The target is a NUDIX hydrolase from Halobacillus.

Target sequence: MYMDVRFEARETRFNYRSAGILIEEGHVLFHKQKGDAYWALPGGGIEIGEKSEDTIIREMKEELGYEVEVIQSLWVAENFFTYHQNDFHELGFYYLLHTNESHLQSGPFYGLEGERLIYQWLPIEALEDYHLQPSFLSKRLQDLPDQIEHVIVEMHE

Starting minibinder sequence: HRLTIEEMTGEEVDAFRDLIERIAEARAEGEPTEELFAEAAEVFGDLAEEVNREEADALRDFAREELGDDYAEFEDYLFAPFR

Predicted structure:
Amino acid sequence: MYMDVRFEARETRFNYRSAGILIEEGHVLFHKQKGDAYWALPGGGIEIGEKSEDTIIREMKEELGYEVEVIQSLWVAENFFTYHQNDFHELGFYYLLHTNESHLQSGPFYGLEGERLIYQWLPIEALEDYHLQPSFLSKRLQDLPDQIEHVIVEMHE
Amino acid sequence: HRLTIEEMTGEEVDAFRDLIERIAEARAEGEPTEELFAEAAEVFGDLAEEVNREEADALRDFAREELGDDYAEFEDYLFAPFR
Repeated sequence: MYMDVRFEARETRFNYRSAGILIEEGHVLFHKQKGDAYWALPGGGIEIGEKSEDTIIREMKEELGYEVEVIQSLWVAENFFTYHQNDFHELGFYYLLHTNESHLQSGPFYGLEGERLIYQWLPIEALEDYHLQPSFLSKRLQDLPDQIEHVIVEMHE
Repeated sequence: HRLTIEEMTGEEVDAFRDLIERIAEARAEGEPTEELFAEAAEVFGDLAEEVNREEADALRDFAREELGDDYAEFEDYLFAPFR
């Protein structure tokens, strides 16, 4: 049985997460919980013994039913943020994804796991009009790196 | 002194308390809880924008106490975007 690598210490939750960048026609797929102000990339916790590339492939299938391939590792991010009055210390892997089927659609929609997460394709050129977590995404998605980059980011409350 | 949920007031605090208690009851009776978890997490998210850290801790302490081992499942709803 696989278990997510996460724990709490010193009143901070450690996350070990894999996230995906899926781009269609200048739009990137994001999600948020109902009522949240911030959008985040789809993804999930890396399980013990699971490679981070396999994590995002599994999560896209589970959450959305999308069959994806990993094209490139874009970022490894140390992300320090607060969400719902909880402090997070997150090590995240960010992968550029490919799919053979078009999934682009207008407006918000739900995935396969119910209505707690809202998905939406956001226009890359307008990402600065949105609140994104991590915050580096608004600029860096407009100019993807040729080689993996290490990013350290903090979100002020 | 650590703040407790009993020392807090407000319609959303009352709603959160009621939802957590209903989840605990449903689990004890073997009834489905998914919609109740989602609703409680939504109310908590709304409260989290209004309360300070000490108050948020009081709400989570109540949920931990009432849900026991099931609190870990509630966390999947509380932190769904970053699960």

All the structures and binding effects we discuss are computed predictions; none has been measured.

## Mutant 1: position 81

We begin with threonine in place of the binder's Pro81. This is predicted to destabilize the complex severely. The proline rests against target Gln33, Tyr83 and Leu117, while its backbone hydrogen-bonds to target Arg17 and His31. With threonine, no reliable binding arrangement emerges, perhaps because the rigid ring holds the binder's tail in shape.

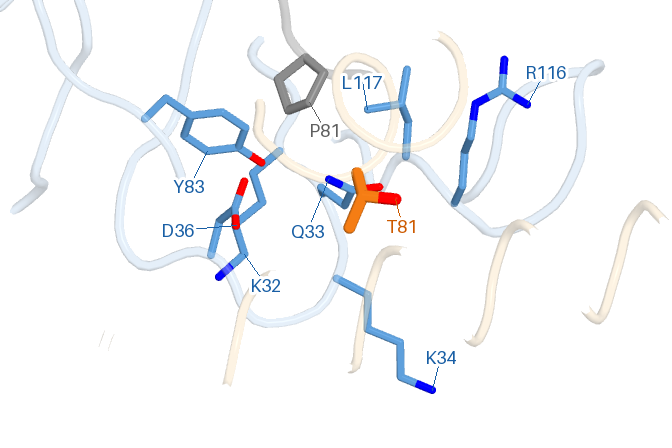
Threonine (orange) in place of binder Pro81 (gray), overlaid on the earlier pose, with target Gln33, Tyr83 and Leu117 in blue. The close-ups each come from a single predicted structure, whose polar contacts are dashed; the discussion ignores those that don't recur across predictions.

## Mutant 2: positions 60 and 79

Next come asparagine in place of Arg60 and histidine in place of Phe79. Predicted affinity is far lower. Arg60 hydrogen-bonds to target Gln85 and Asn86, and Phe79 nestles among target Arg13, Tyr83, Asn86 and Phe88. Asparagine may lack the reach, or histidine may be too polar, but the mutant's placement is too uncertain to tell.

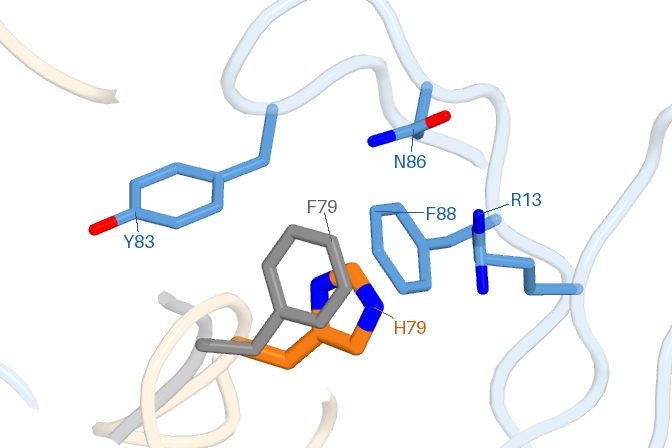
Histidine in place of binder Phe79, among target Arg13, Tyr83, Asn86 and Phe88.

## Mutant 3: positions 81 and 83

Now take glutamine in place of Pro81 and lysine in place of Arg83. The pair is expected to hurt badly. Arg83 forms salt bridges with target Glu59 and Glu63, and although lysine keeps the charge, the mutant has no convincing fit. Losing the proline ring again could be explanation enough.

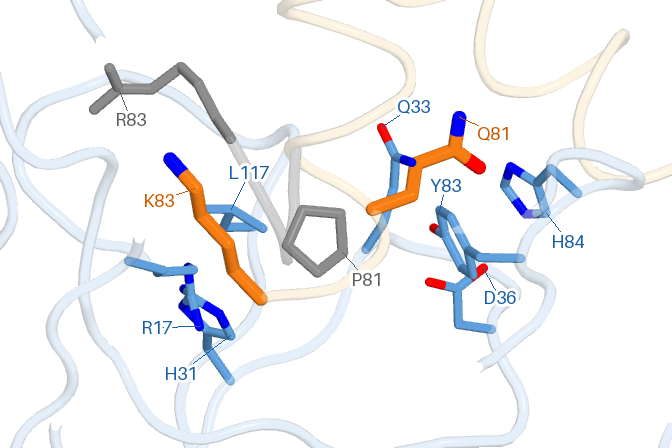
Glutamine and lysine in place of binder Pro81 and Arg83, overlaid on the earlier pose near target Arg17, His31 and Tyr83.

## Mutant 4: positions 53 and 78

With threonine in place of Arg53 and glutamate in place of Leu78, we get a much poorer predicted binder. Arg53 pairs with target Asp87 and hydrogen-bonds to the target backbone at Glu11 and Gln85; Leu78's backbone bonds to target His84. The new contacts are unresolved, but both substitutions make the binder more negative, which may suit this acidic neighborhood poorly.

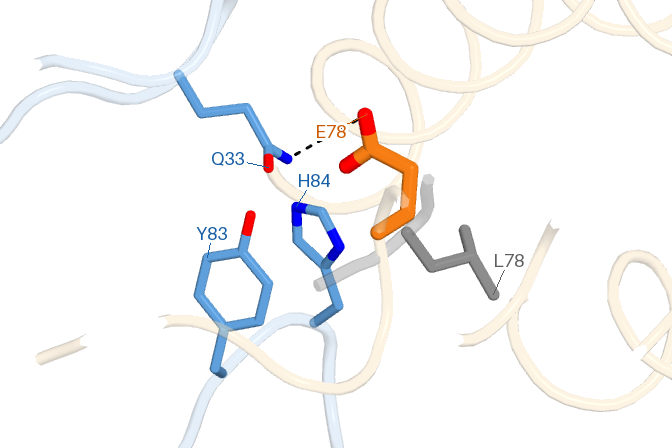
Glutamate in place of binder Leu78, near target Gln33, Tyr83 and His84.

## Mutant 5: positions 52 and 83

Here we have threonine in place of Asn52 and alanine in place of Arg83. Together they are predicted to stabilize the complex. Binder position 52 only grazes target Gln85 either way. Alanine gives up both salt bridges and a backbone hydrogen bond to target Gly45, but removes a positive charge beside target Arg116. That relief may contribute, as may a new bond from binder Arg60 to the backbone of target His84. This becomes the working design.

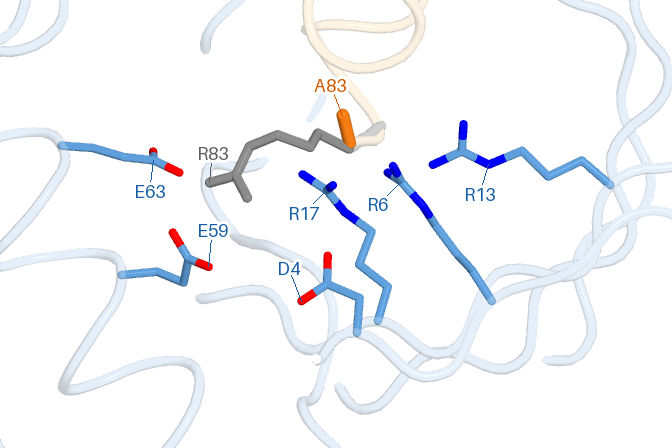
Alanine in place of binder Arg83, with target Arg17, Glu59 and Glu63.

## Mutant 6: positions 51 and 82

What about isoleucine in place of Val51 and leucine in place of Phe82? Predicted affinity is lower than the working design's. Isoleucine keeps the backbone bond to target Gln85. Leucine still meets target Phe81 and Tyr83 and adds Phe88, but loses target Ala40, Gln133 and a backbone bond to Asn15. An aromatic ring probably fills this pocket better.

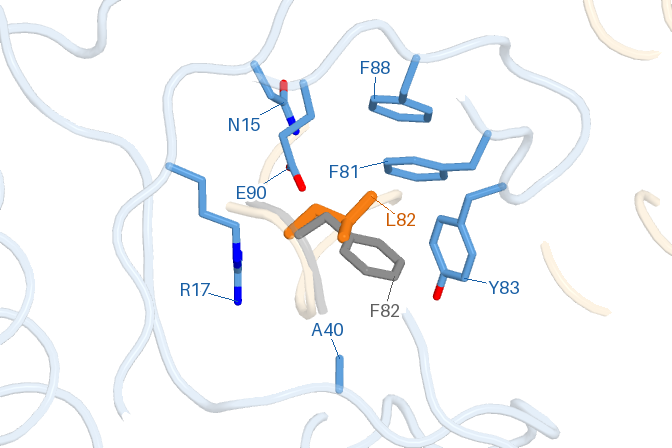
Leucine in place of binder Phe82, among target Ala40, Phe81, Tyr83 and Phe88.

## Mutant 7: position 60

Alanine in place of Arg60 is predicted to be highly damaging. In the working design, this arginine hydrogen-bonds to the target backbone at His84 and Gln85. A methyl group cannot do that, and the mutant finds no dependable position, suggesting that the arginine tethers the binder to this target loop.

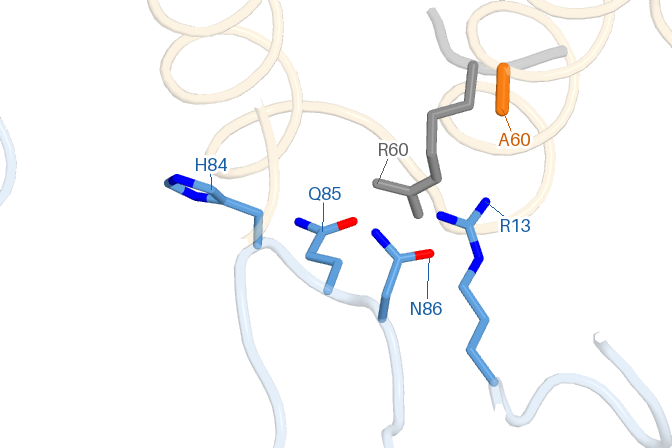
Alanine in place of binder Arg60, opposite target His84, Gln85 and Asn86.

## Mutant 8: position 38

Valine in place of Ala38 is predicted to be advantageous. Alanine has no lasting target contact, whereas valine just reaches target Glu115 and Arg116. Elsewhere, binder Asp76 gains a backbone bond to target Arg116, and binder Phe79 meets target His84. A little extra bulk may help seat the binder. We carry Val38 forward.

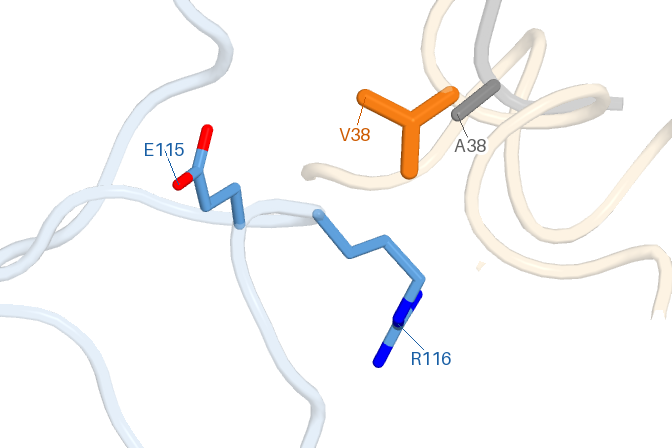
Valine in place of binder Ala38, beside target Glu115 and Arg116.

## Mutant 9: positions 52, 60, 76 and 82

This mutant has tyrosine in place of Thr52, histidine in place of Arg60, glutamine in place of Asp76 and isoleucine in place of Phe82. It is a far poorer predicted binder, with no trustworthy placement. It removes the arginine tether, the charge that pairs with target Arg6 and the ring beside target Phe81, so we cannot single out a cause.

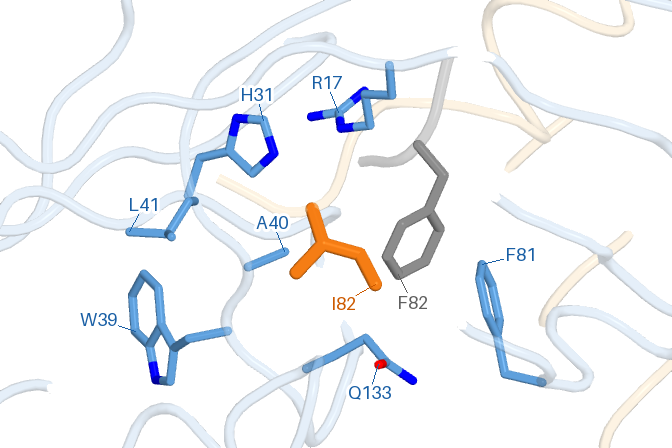
Isoleucine in place of binder Phe82, overlaid on the earlier pose near target Ala40, Phe81 and Gln133.

## Mutant 10: position 48

Now consider tryptophan in place of Ala48. It is predicted to destabilize the complex greatly. The alanine lies against target His84, with its backbone bonded to target Gln85. The mutant's contacts cannot be assigned, but there is probably no room for a large indole so close to that loop.

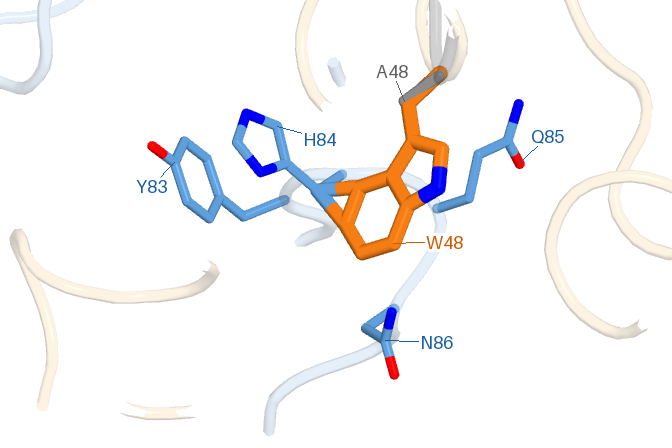
Tryptophan in place of binder Ala48, by target His84 and Gln85.

## Mutant 11: position 72

With glutamate in place of Ala72, predicted affinity is essentially unchanged. Both residues hydrogen-bond to target Arg6 through the backbone, and the added charge forms no salt bridge, which may explain the indifference. The working design keeps alanine.

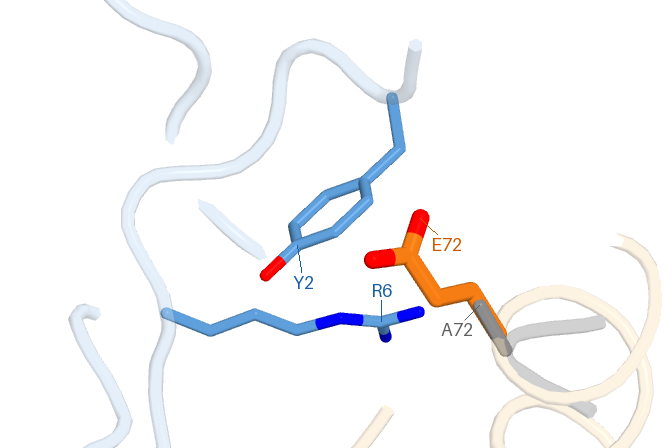
Glutamate in place of binder Ala72, near target Tyr2 and Arg6.

## Mutant 12: positions 51 and 53

Glycine in place of Val51, together with lysine in place of Arg53, is expected to help. Glycine keeps the backbone bond to target Gln85, while lysine loses arginine's salt bridge and hydrogen bonds, merely brushing target Glu11 and Gln85. Binder Val38 settles against target Arg116, binder Arg60 trades its bonds to the target backbone for one to Asn86, and binder Leu78 loses its bond to target His84. These contacts do not readily explain the gain. Both substitutions join the working design.

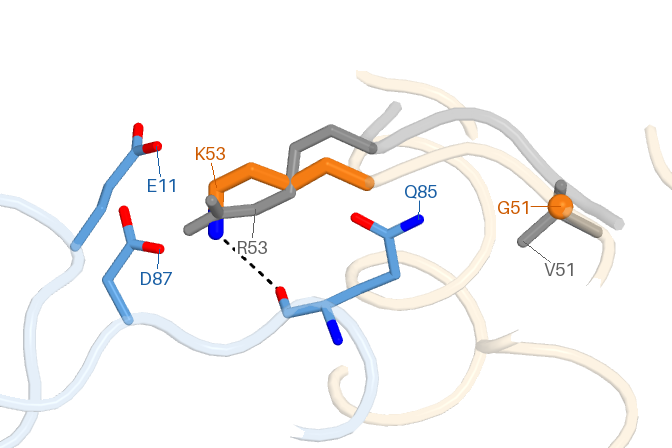
Glycine and lysine in place of binder Val51 and Arg53, with target Glu11, Gln85 and Asp87.

## Mutant 13: position 78

Isoleucine in place of Leu78 is predicted to be tolerated, without real gain. Leucine only skims target Gln33, Tyr83 and His84. Isoleucine restores the backbone bond to that histidine, but binder Val38 loses its packing against target Arg116, so the effects may cancel. We stay with leucine.

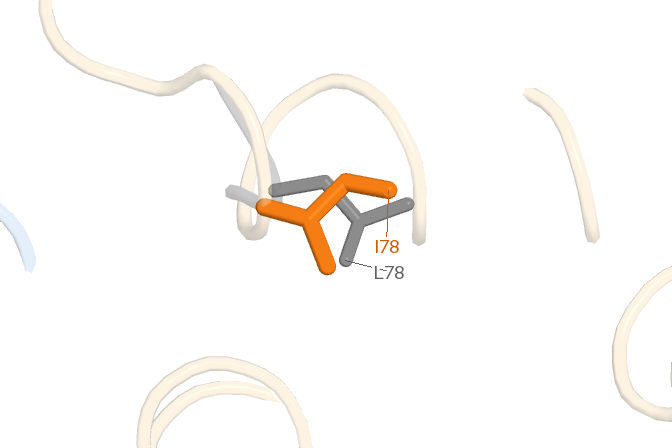
Isoleucine in place of binder Leu78, with no target residue close enough to draw.

## Mutant 14: positions 42, 64, 72 and 79

We now combine phenylalanine in place of Glu42, methionine in place of Arg64, lysine in place of Ala72 and valine in place of Phe79. Predicted affinity is much lower, and no clear complex forms. Glu42 touches target Lys34, and Arg64 pairs with target Glu8; both charges disappear. Lysine might also repel target Arg6, and valine is probably too small to span target Tyr83 and Phe88.

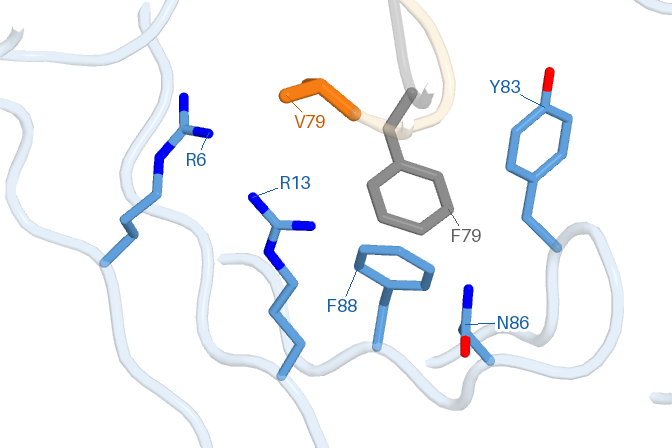
Valine in place of binder Phe79, among target Tyr83, Asn86 and Phe88.

## Mutant 15: positions 38, 42, 48 and 73

Take lysine in place of Val38, arginine in place of Glu42, leucine in place of Ala48 and arginine in place of Glu73. The set is expected to hurt severely, leaving the binding geometry uncertain. Val38 contacts target Glu115 and Arg116, and Glu42 contacts target Lys34, so new positive charges could meet repulsion. Leucine may crowd target His84, while binder Glu73 has no regular contact to lose.

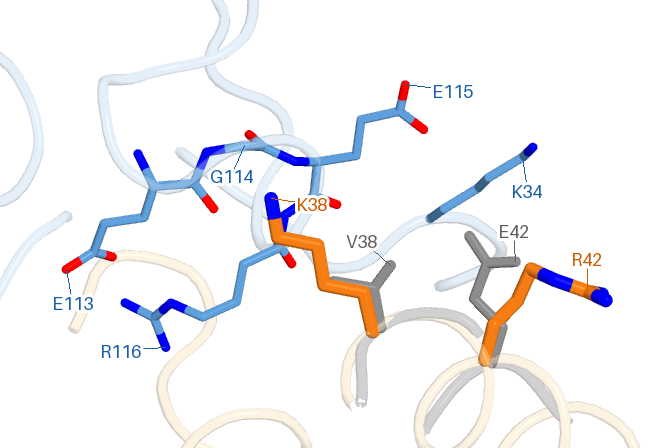
Lysine and arginine in place of binder Val38 and Glu42, overlaid on the earlier pose near target Lys34, Glu115 and Arg116.

## Mutant 16: position 44

Tyrosine in place of Phe44 leaves predicted affinity about the same. Phenylalanine lightly touches target His84, and tyrosine adds a hydrogen bond to that residue's backbone. The bond may only repay the cost of stripping water from the hydroxyl. Phenylalanine stays.

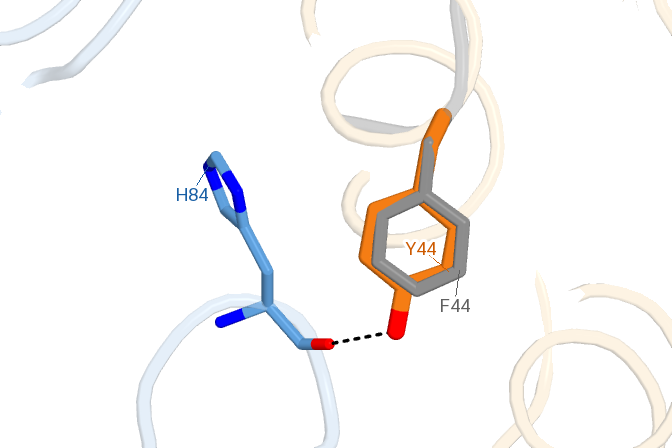
Tyrosine in place of binder Phe44, beside target His84.

## Mutant 17: positions 45, 49, 76 and 82

Here are threonine in place of Gly45, aspartate in place of Glu49, glutamate in place of Asp76 and alanine in place of Phe82. They are predicted to be very damaging, and no credible fit remains. Binder Gly45 and Glu49 border target His84, and binder Asp76 pairs with target Arg6. Emptying the pocket that Phe82 fills is a plausible cause, though it is not tested alone.

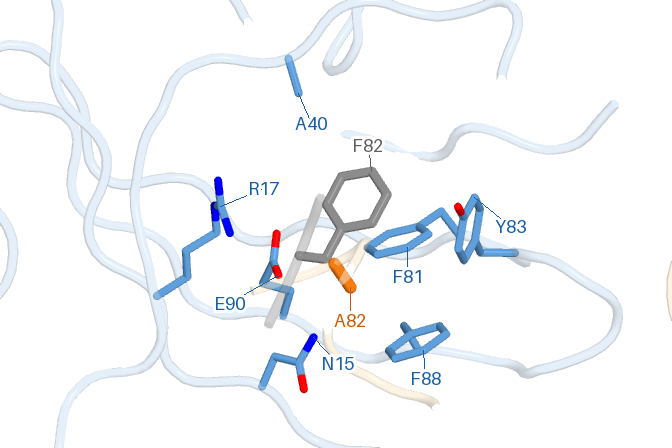
Alanine in place of binder Phe82, among target Ala40, Phe81 and Tyr83.

## Mutant 18: position 53

With leucine in place of Lys53, the design is a far poorer predicted binder. Lysine's faint contacts with target Glu11 and Gln85 hardly explain this, and leucine's cannot be established. Positive charge near that glutamate may matter: arginine and lysine are both accommodated, whereas leucine and the earlier double mutant with threonine fare badly.

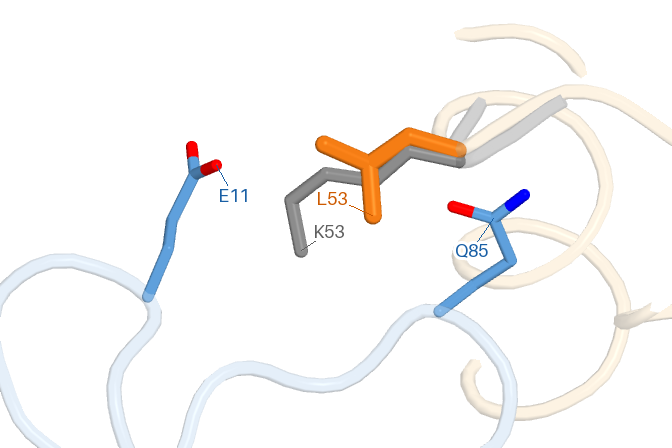
Leucine in place of binder Lys53, overlaid on the earlier pose near target Glu11 and Gln85.

## Mutant 19: positions 42, 49, 72 and 78

Consider glutamine in place of Glu42, aspartate in place of Glu49, glutamate in place of Ala72 and isoleucine in place of Leu78. The combination is predicted to stabilize the complex. Glutamine still leans on target Lys34 and adds a hydrogen bond to its backbone. Aspartate exchanges packing against target His84 for a hydrogen bond, despite the like charge of nearby target Asp36. Binder Glu72 makes a backbone bond to target Arg6, and binder Ile78 remains peripheral.

Elsewhere, binder Lys53 takes over from Ala48 in packing against target Gln85, and binder Asp76 and Ala80 lose contacts with target Arg116. The substitutions at 72 and 78 were each neutral alone, which hints at 42 and 49 without proving it. All four are kept.

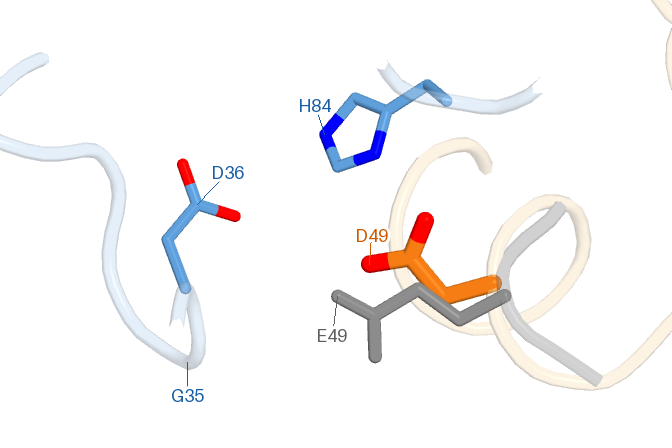
Aspartate in place of binder Glu49, near target Gly35, Asp36 and His84.

## What the predictions favor

Mutant 19 is the best design overall, with far higher predicted affinity than the start.

Final sequence: HRLTIEEMTGEEVDAFRDLIERIAEARAEGEPTEELFVEAAQVFGDLADEGTKEEADALRDFAREELGDDYEEFEDYIFAPFA

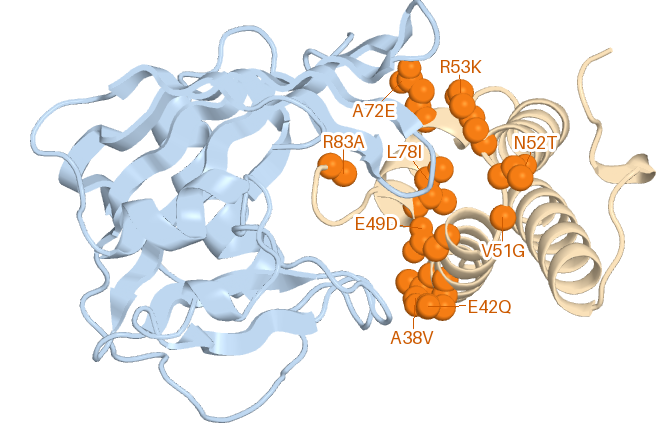
The whole final complex, with the target pale blue, the binder pale orange and side chains that differ from the start as orange spheres.

The predictions favor a binder anchored by three rings near its C-terminus. Binder Pro81 sits against target Gln33, Tyr83 and Leu117, with its backbone bonded to target Arg17 and His31. Binder Phe79 and Phe82 cover an aromatic patch formed by target Phe81, Tyr83 and Phe88. Every mutant lacking one of these rings loses predicted affinity, although the phenylalanines are only ever changed alongside other residues.

A second grip surrounds target His84, Gln85 and Asn86. Here the predictions prefer a small alanine at binder position 48, a positive side chain at 53 and the long, hydrogen-bonding arginine at 60. At the edge, they favor valine at binder position 38 and, as parts of combinations, glutamine at 42, aspartate at 49 and alanine at 83.

They argue against replacing the three rings, adding bulk at 48, shortening Arg60 or removing the charge at 53, and more tentatively against placing positive charges opposite target Lys34 and Arg116.